Client: The target is the pEK499-p136 HEPN domain-containing protein from Alphaproteobacteria, possibly just one domain of it: MRRLTLAAVPDFQELMSLVGHLLLRWGWVEDGLEGAPVPSELDRVRHIRNALCHRMISARADPDGDEVAYVRCRLLDGTVVQYSAEDLEEAIRELEKLGHRYGTR

The starting design is an 87-residue minibinder: MEETIKKLIDVLVKSYGIDEKDAKEFVDSLVKDGGVSDKTLKDLLSFLKNFAKAAENGEDSELSKDLEAFALAFIDGISAVIKAALQ

Co-folded model of the target and the binder:
């Protein structure tokens, strides 16, 4: 296995791509709702999207590979929450599922 | 929406160091190919402005200090999704 020289590790780049992907898909679903209430099955995804926007404060990828990459967000009340790459992937899958129902219409 | 487009290009260039041509191409593709609303553009703008401010003010990883690399990965992720949707 060959190590890459740093400017970005693959897990970091994947993590940032997931953030972009999630925000785009959220927008498509939200636009497709046209003002209707967000379905309760998207409550967790809405919380993640809100935390990312308000506000993600750091991102970490472990180049040694023992730890899962994650983003860290500081909420309005000062609480810090973390979302792993897997958390973001699950959110994206939920948005893809519901996007076919709402976001394309 | 034109105002939000200009602001989004501006933050990508000034805060993240993205080349102006590339920032314009990305934002144009969001609107034309991605079909995003002004609300979605405002959400992306809010995210980028708030993260750039957070990186400037404090809690960072060594990787978050490379804001250009961050923005390029962010752009690539969104662009790939849009491209896949166009088939």
């Amino acid at each position: 296995m060959r190590r890459l020289t740093l400017a970005a590790v693959p897990d970091f780049q994947e993590l940032m791509s997931l953030v972009g992907h999630l925000l785009l898909r959220w927008g498509w679903v939200e636009d497709g709702l046209e003002g209707a209430p967000v379905p309760s099955e998207l409550d967790r995804v809405r919380h993640i999207r809100n935390a990312l926007c308000h506000r993600m404060i750091s991102a970490r990828a472990d180049p040694d590979g023992d730890e899962v990459a994650y983003v860290r967000c500081r909420l309005l009340d000062g609480t810090v929450v973390q979302y792993s790459a897997e958390d973001l992937e699950e959110a994206i899958r939920e948005l893809e599922k519901l996007g076919h129902r709402y976001g394309t219409r | 929406m034109e105002e939000t487009i200009k602001k989004l290009i501006d933050v990508l260039v000034k805060s993240y160091g993205i080349d102006e041509k590339d920032a314009k191409e990305f934002v144009d593709s969001l609107v034309k190919d991605g079909g995003v609303s002004d609300k979605t553009l405002k959400d992306l703008l809010s995210f980028l402005k708030n993260f750039a401010k957070a990186a400037e003010n404090g809690e960072d990883s060594e990787l978050s200090k490379d804001l250009e690399a961050f923005a390029l990965a962010f752009i690539d992720g969104i662009s790939a999704v849009i491209k896949a949707a166009l088939q």

Where do they meet?

Consultant: Mainly along the binder's helices 3 and 4. They cover a largely hydrophobic target surface that includes F12, M16, V19, L23, L24, W28 and M56, bordered by charged E30, D31 and R49. All structures and binding outcomes here are computed, and none is measured. Each mutant is compared with the parent, the best design so far.

Client: What does E62N do in the binder's helix 4?

Consultant: Predicted binding is unchanged. Neither the acid nor the neutral amide makes steady contact with the target, so the starting design remains the parent.

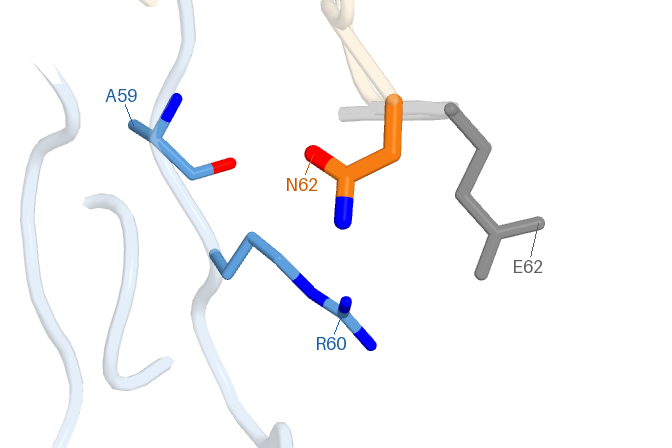
E62N near target A59 and R60, with the old side chain gray, the new one orange and target residues blue. The close-ups each come from a single predicted structure, whose polar contacts are dashed; a bond that most other predictions lack is treated as absent in the text.

Client: And T40E, in helix 3?

Consultant: It brings a large predicted loss. Like threonine, glutamate rests against target G27. It adds a hydrogen bond to the backbone of target W28, but brings negative charge close to target D31, and binder S37 loses its backbone hydrogen bond to that aspartate. Repulsion and crowding probably outweigh the new bond, and T40 stays.

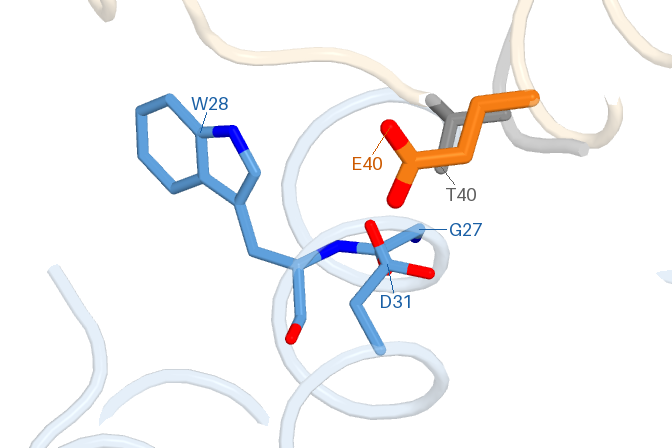
T40E with target G27, W28 and D31.

Client: What about V81L, in helix 4?

Consultant: The mutant scores level with the parent. Valine already lies against target H21, L24 and W28. The longer leucine also reaches R25, to no evident benefit, so it is not kept.

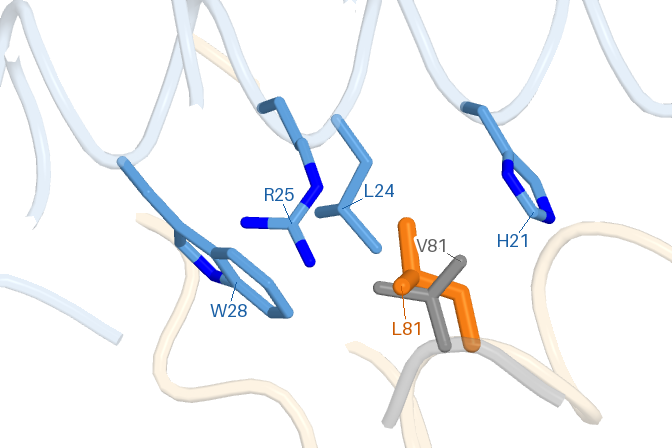
V81L with target H21, L24, R25 and W28.

Client: How does K39M fare in helix 3?

Consultant: The calculation has no preference. Lysine's salt bridge to target E30 gives way to methionine packing against the same residue, which suggests the charge pair is dispensable. The parent keeps K39.

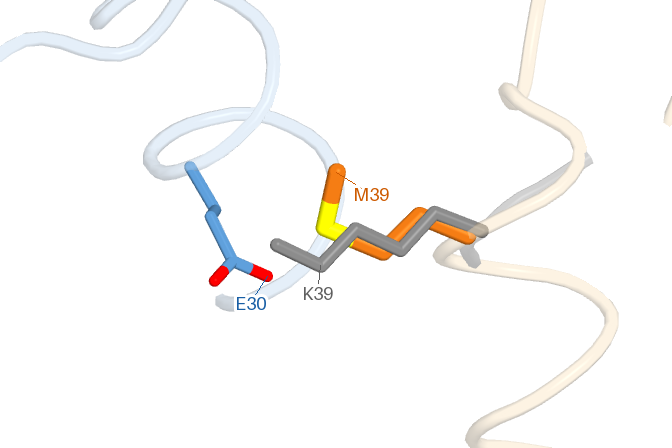
K39M with target E30.

Client: What happens with E59R, in the loop before helix 4?

Consultant: It is predicted to improve binding, and this mutant becomes the parent. Glutamate touches target I57 and forms a salt bridge with target R74, whereas arginine has no steady partner. Elsewhere, binder D43 and S46 gain contact with target C53, and binder F51 with target F12, while binder F51 and A54 leave target I57. The gain may come from this reseating, since arginine's own contacts do not explain it.

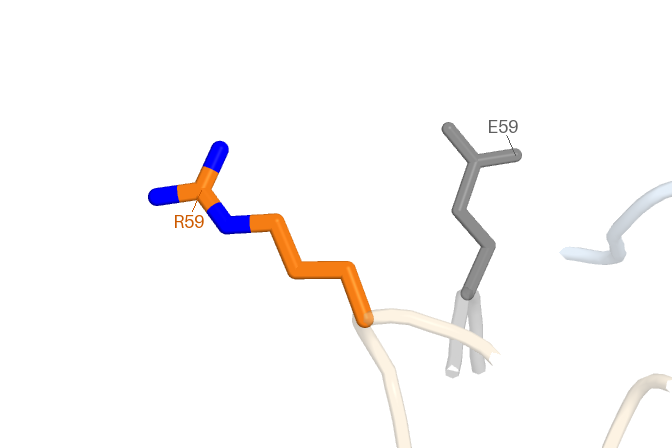
E59R, with the old binder laid onto the new pose and no target residue close enough to be drawn.

Client: And S46A in helix 3 together with D66N in helix 4?

Consultant: Predicted binding is improved, and both edits pass into the new parent. Alanine keeps serine's contact with target C53 while shedding the hydroxyl. Asparagine settles against target V9, where aspartate has no steady contact. Binder E62 also reaches that valine, and binder D60 packs against target R60. Less polarity or charge may suit these nonpolar neighbors, but neither edit can be credited alone.

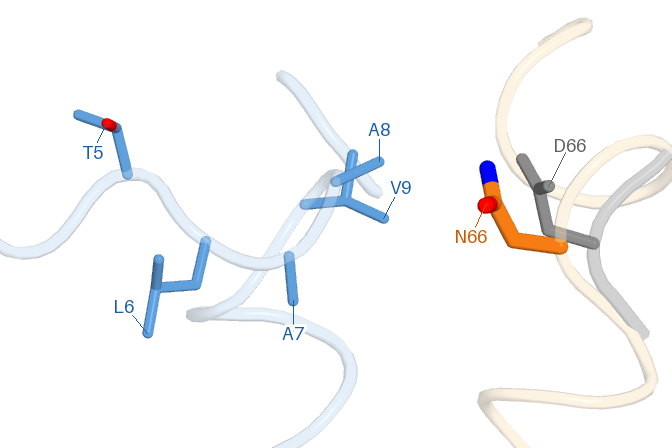
D66N with target residues T5 through V9.

Client: What does F74M do in helix 4?

Consultant: It leaves predicted binding about the same. Methionine retains the ring's contacts with target V19 and G20 and adds M16, while binder F47 loses touch with target L23. A flexible hydrophobic chain seems to serve equally well, and F74 stays.

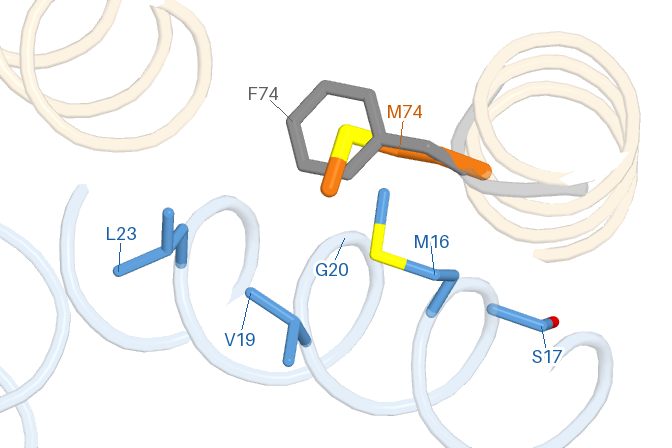
F74M with target M16, S17, V19, G20 and L23.

Client: How about L63F, in the same helix?

Consultant: It is disfavored by the calculation and dropped. Leucine sits against target F12, A59 and A61, and phenylalanine extends to R60 as well. However, binder D60 loses both its packing on target R60 and its hydrogen bond to the backbone of target A61. The bulky ring may push that binder loop out of place.

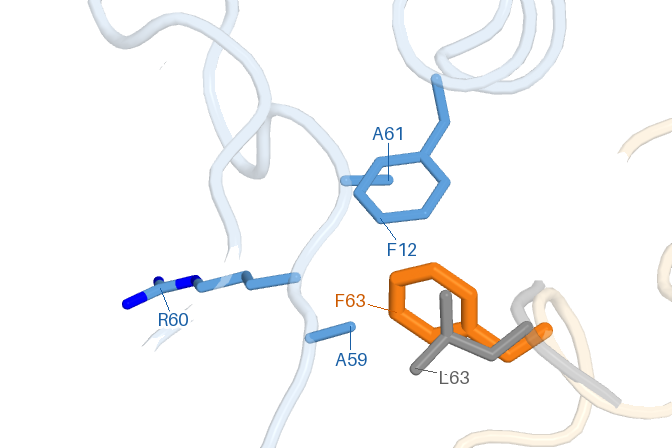
L63F with target F12, A59, R60 and A61.

Client: What if E62N is paired with K65E, both in helix 4?

Consultant: There is no predicted change, and neither is kept. Binder position 62 touches target V9 as either acid or amide, and position 65 has no steady contact with either charge. Binder D60 stops packing against target R60, apparently at little cost.

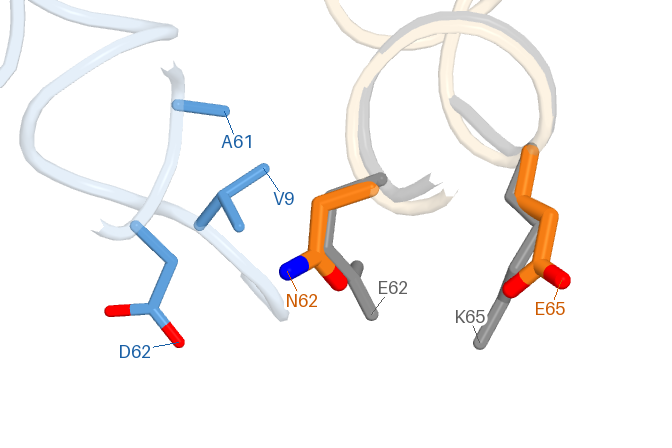
E62N and K65E with target V9, A61 and D62.

Client: And D33E in helix 2 with F70Y in helix 4?

Consultant: The pair scores alongside the parent, which stands. Glutamate makes a backbone hydrogen bond with target R105, where aspartate has no steady contact. Tyrosine preserves the ring's packing on target F12, Q13 and M16, adds A8, and trades packing on V9 for a hydrogen bond to its backbone. Binder N66 loses its contact with that valine, so gains and losses may cancel.

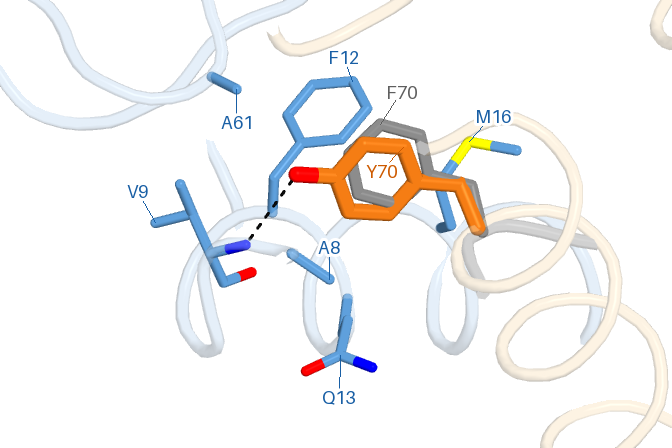
F70Y with target A8, V9, F12, Q13, M16 and A61.

Client: What comes of A54Q in helix 3 plus G77Q in helix 4?

Consultant: Predicted binding holds steady, so neither is adopted. The original small residues only graze the target. Binder Q54 lies against target M56 and I57, while binder Q77 meets target S17 and H21 and hydrogen bonds to the histidine. The cost of ordering and desolvating flexible polar chains may offset these contacts.

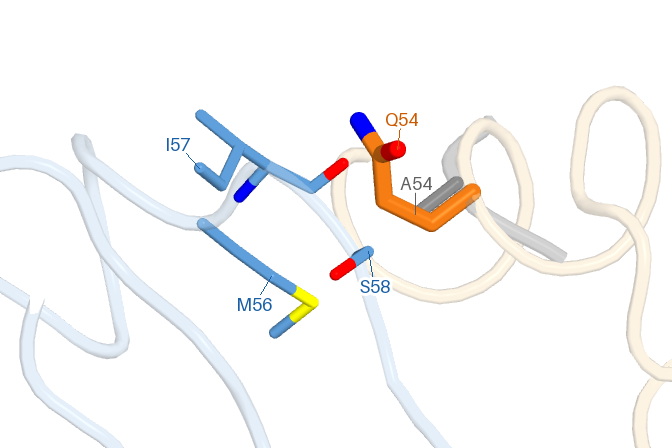
A54Q with target M56, I57 and S58.

Client: What about D43Y in helix 3 with A85F in helix 4?

Consultant: The calculation favors neither mutant nor parent, so the parent stays. Aspartate forms a salt bridge with target R49 but sits near the like charge of target E30. Tyrosine gives up both effects, packs against target W26, E30, R49 and C53, and hydrogen bonds to E30. Phenylalanine keeps alanine's contact with target W28 and adds R105. Both rings appear to fit without a net benefit.

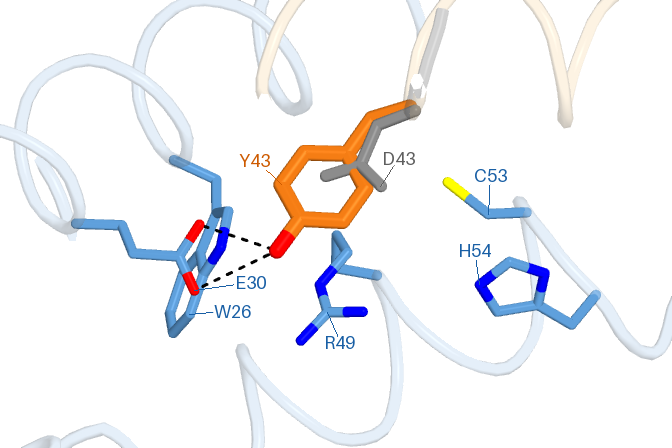
D43Y with target W26, E30, R49, C53 and H54.

Client: How does F47V fare in helix 3?

Consultant: Predicted binding is essentially unchanged. Phenylalanine spans target M16, V19, L23, L52, C53 and M56, while valine retains only V19, L23 and L52. Neighbors may compensate: binder F51 reaches target V19, and binder N50 touches target M56 and hydrogen bonds to the backbone of target L52. The parent keeps F47.

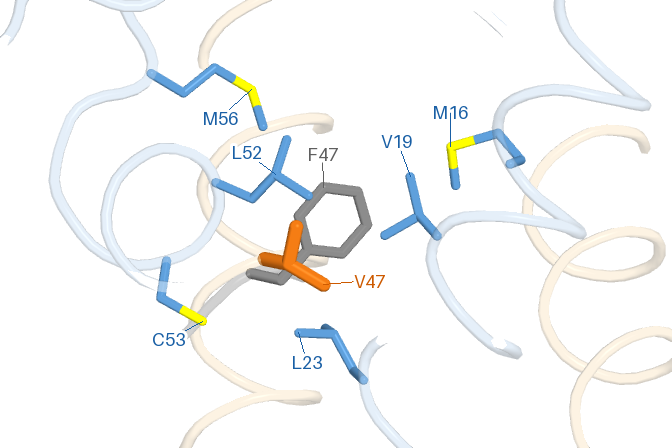
F47V with target M16, V19, L23, L52, C53 and M56.

Client: And G34A, in helix 2?

Consultant: It is neutral in the calculation and is not kept. The backbone hydrogen bond to target W28 survives, and the new methyl group touches that tryptophan, while binder I82 loses contact with target L24.

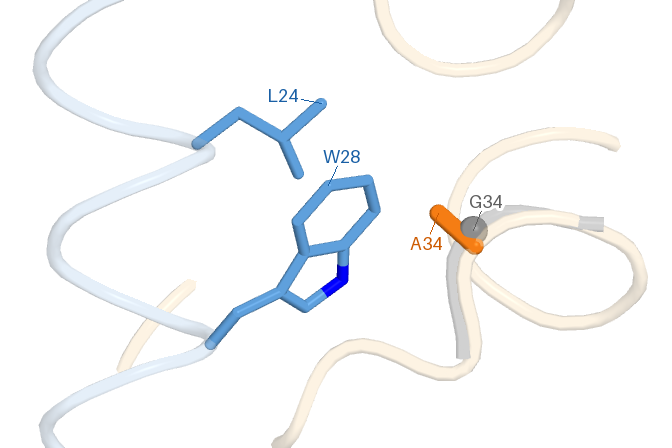
G34A with target L24 and W28.

Client: What does L44R in helix 3 do together with F70L in helix 4?

Consultant: The pair is predicted to impair binding severely, and is discarded. In the parent, binder L44 rests on target L23, and binder F70 covers target V9, F12, Q13 and M16. The mutant has no reliable modelled placement, so its contacts are unknown. Burying a charge or losing the ring's coverage could be responsible, but the two cannot be separated.

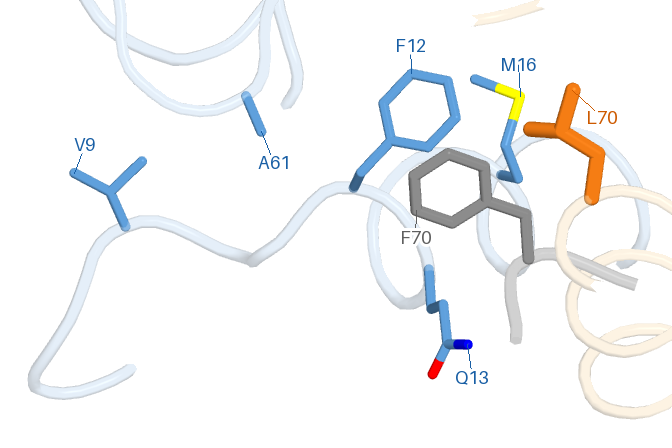
F70L with target V9, F12, Q13, M16 and A61.

Client: How about L63I, in helix 4?

Consultant: It scores about the same as the parent, and L63 stays. Isoleucine keeps leucine's contacts with target F12, A59 and A61 and adds R60. Phenylalanine also reaches that arginine, but isoleucine leaves binder D60's contacts intact, which supports bulk as the likely problem with the ring.

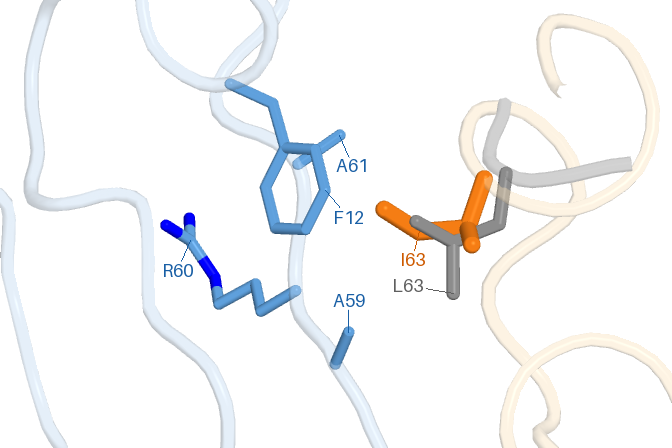
L63I with target F12, A59, R60 and A61.

Client: Which design comes out best overall?

Consultant: The one carrying E59R, S46A and D66N. Its predicted binding is far above the start's, and its interface is modelled with confidence: MEETIKKLIDVLVKSYGIDEKDAKEFVDSLVKDGGVSDKTLKDLLAFLKNFAKAAENGRDSELSKNLEAFALAFIDGISAVIKAALQ

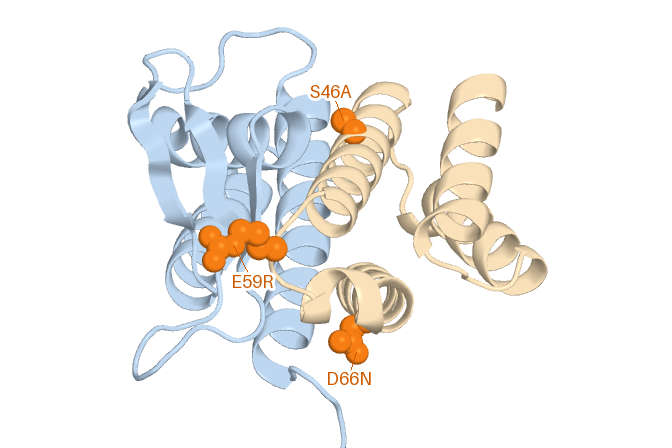
The whole final complex, with the target pale blue, the binder pale orange and side chains that differ from the start as orange spheres.

Client: So what does this target want from a binder?

Consultant: The predictions favor a hydrophobic face built from binder L44, F47, F51, L63, F70, F74, I78 and V81, covering the target from V9 to W28 and around M56. There is some latitude, since valine at binder position 47, methionine at 74 and leucine at 81 are each tolerated. Position 63 does best with leucine or isoleucine, beside binder D60 and its bonds to target R60 and A61.

At the edges, the calculation prefers threonine to glutamate at binder position 40, arginine to glutamate at 59, and alanine at 46 paired with asparagine at 66. It argues against an acid at 40 near target D31, phenylalanine at 63, and L44R combined with F70L. Extra peripheral contacts alone often bring no predicted gain.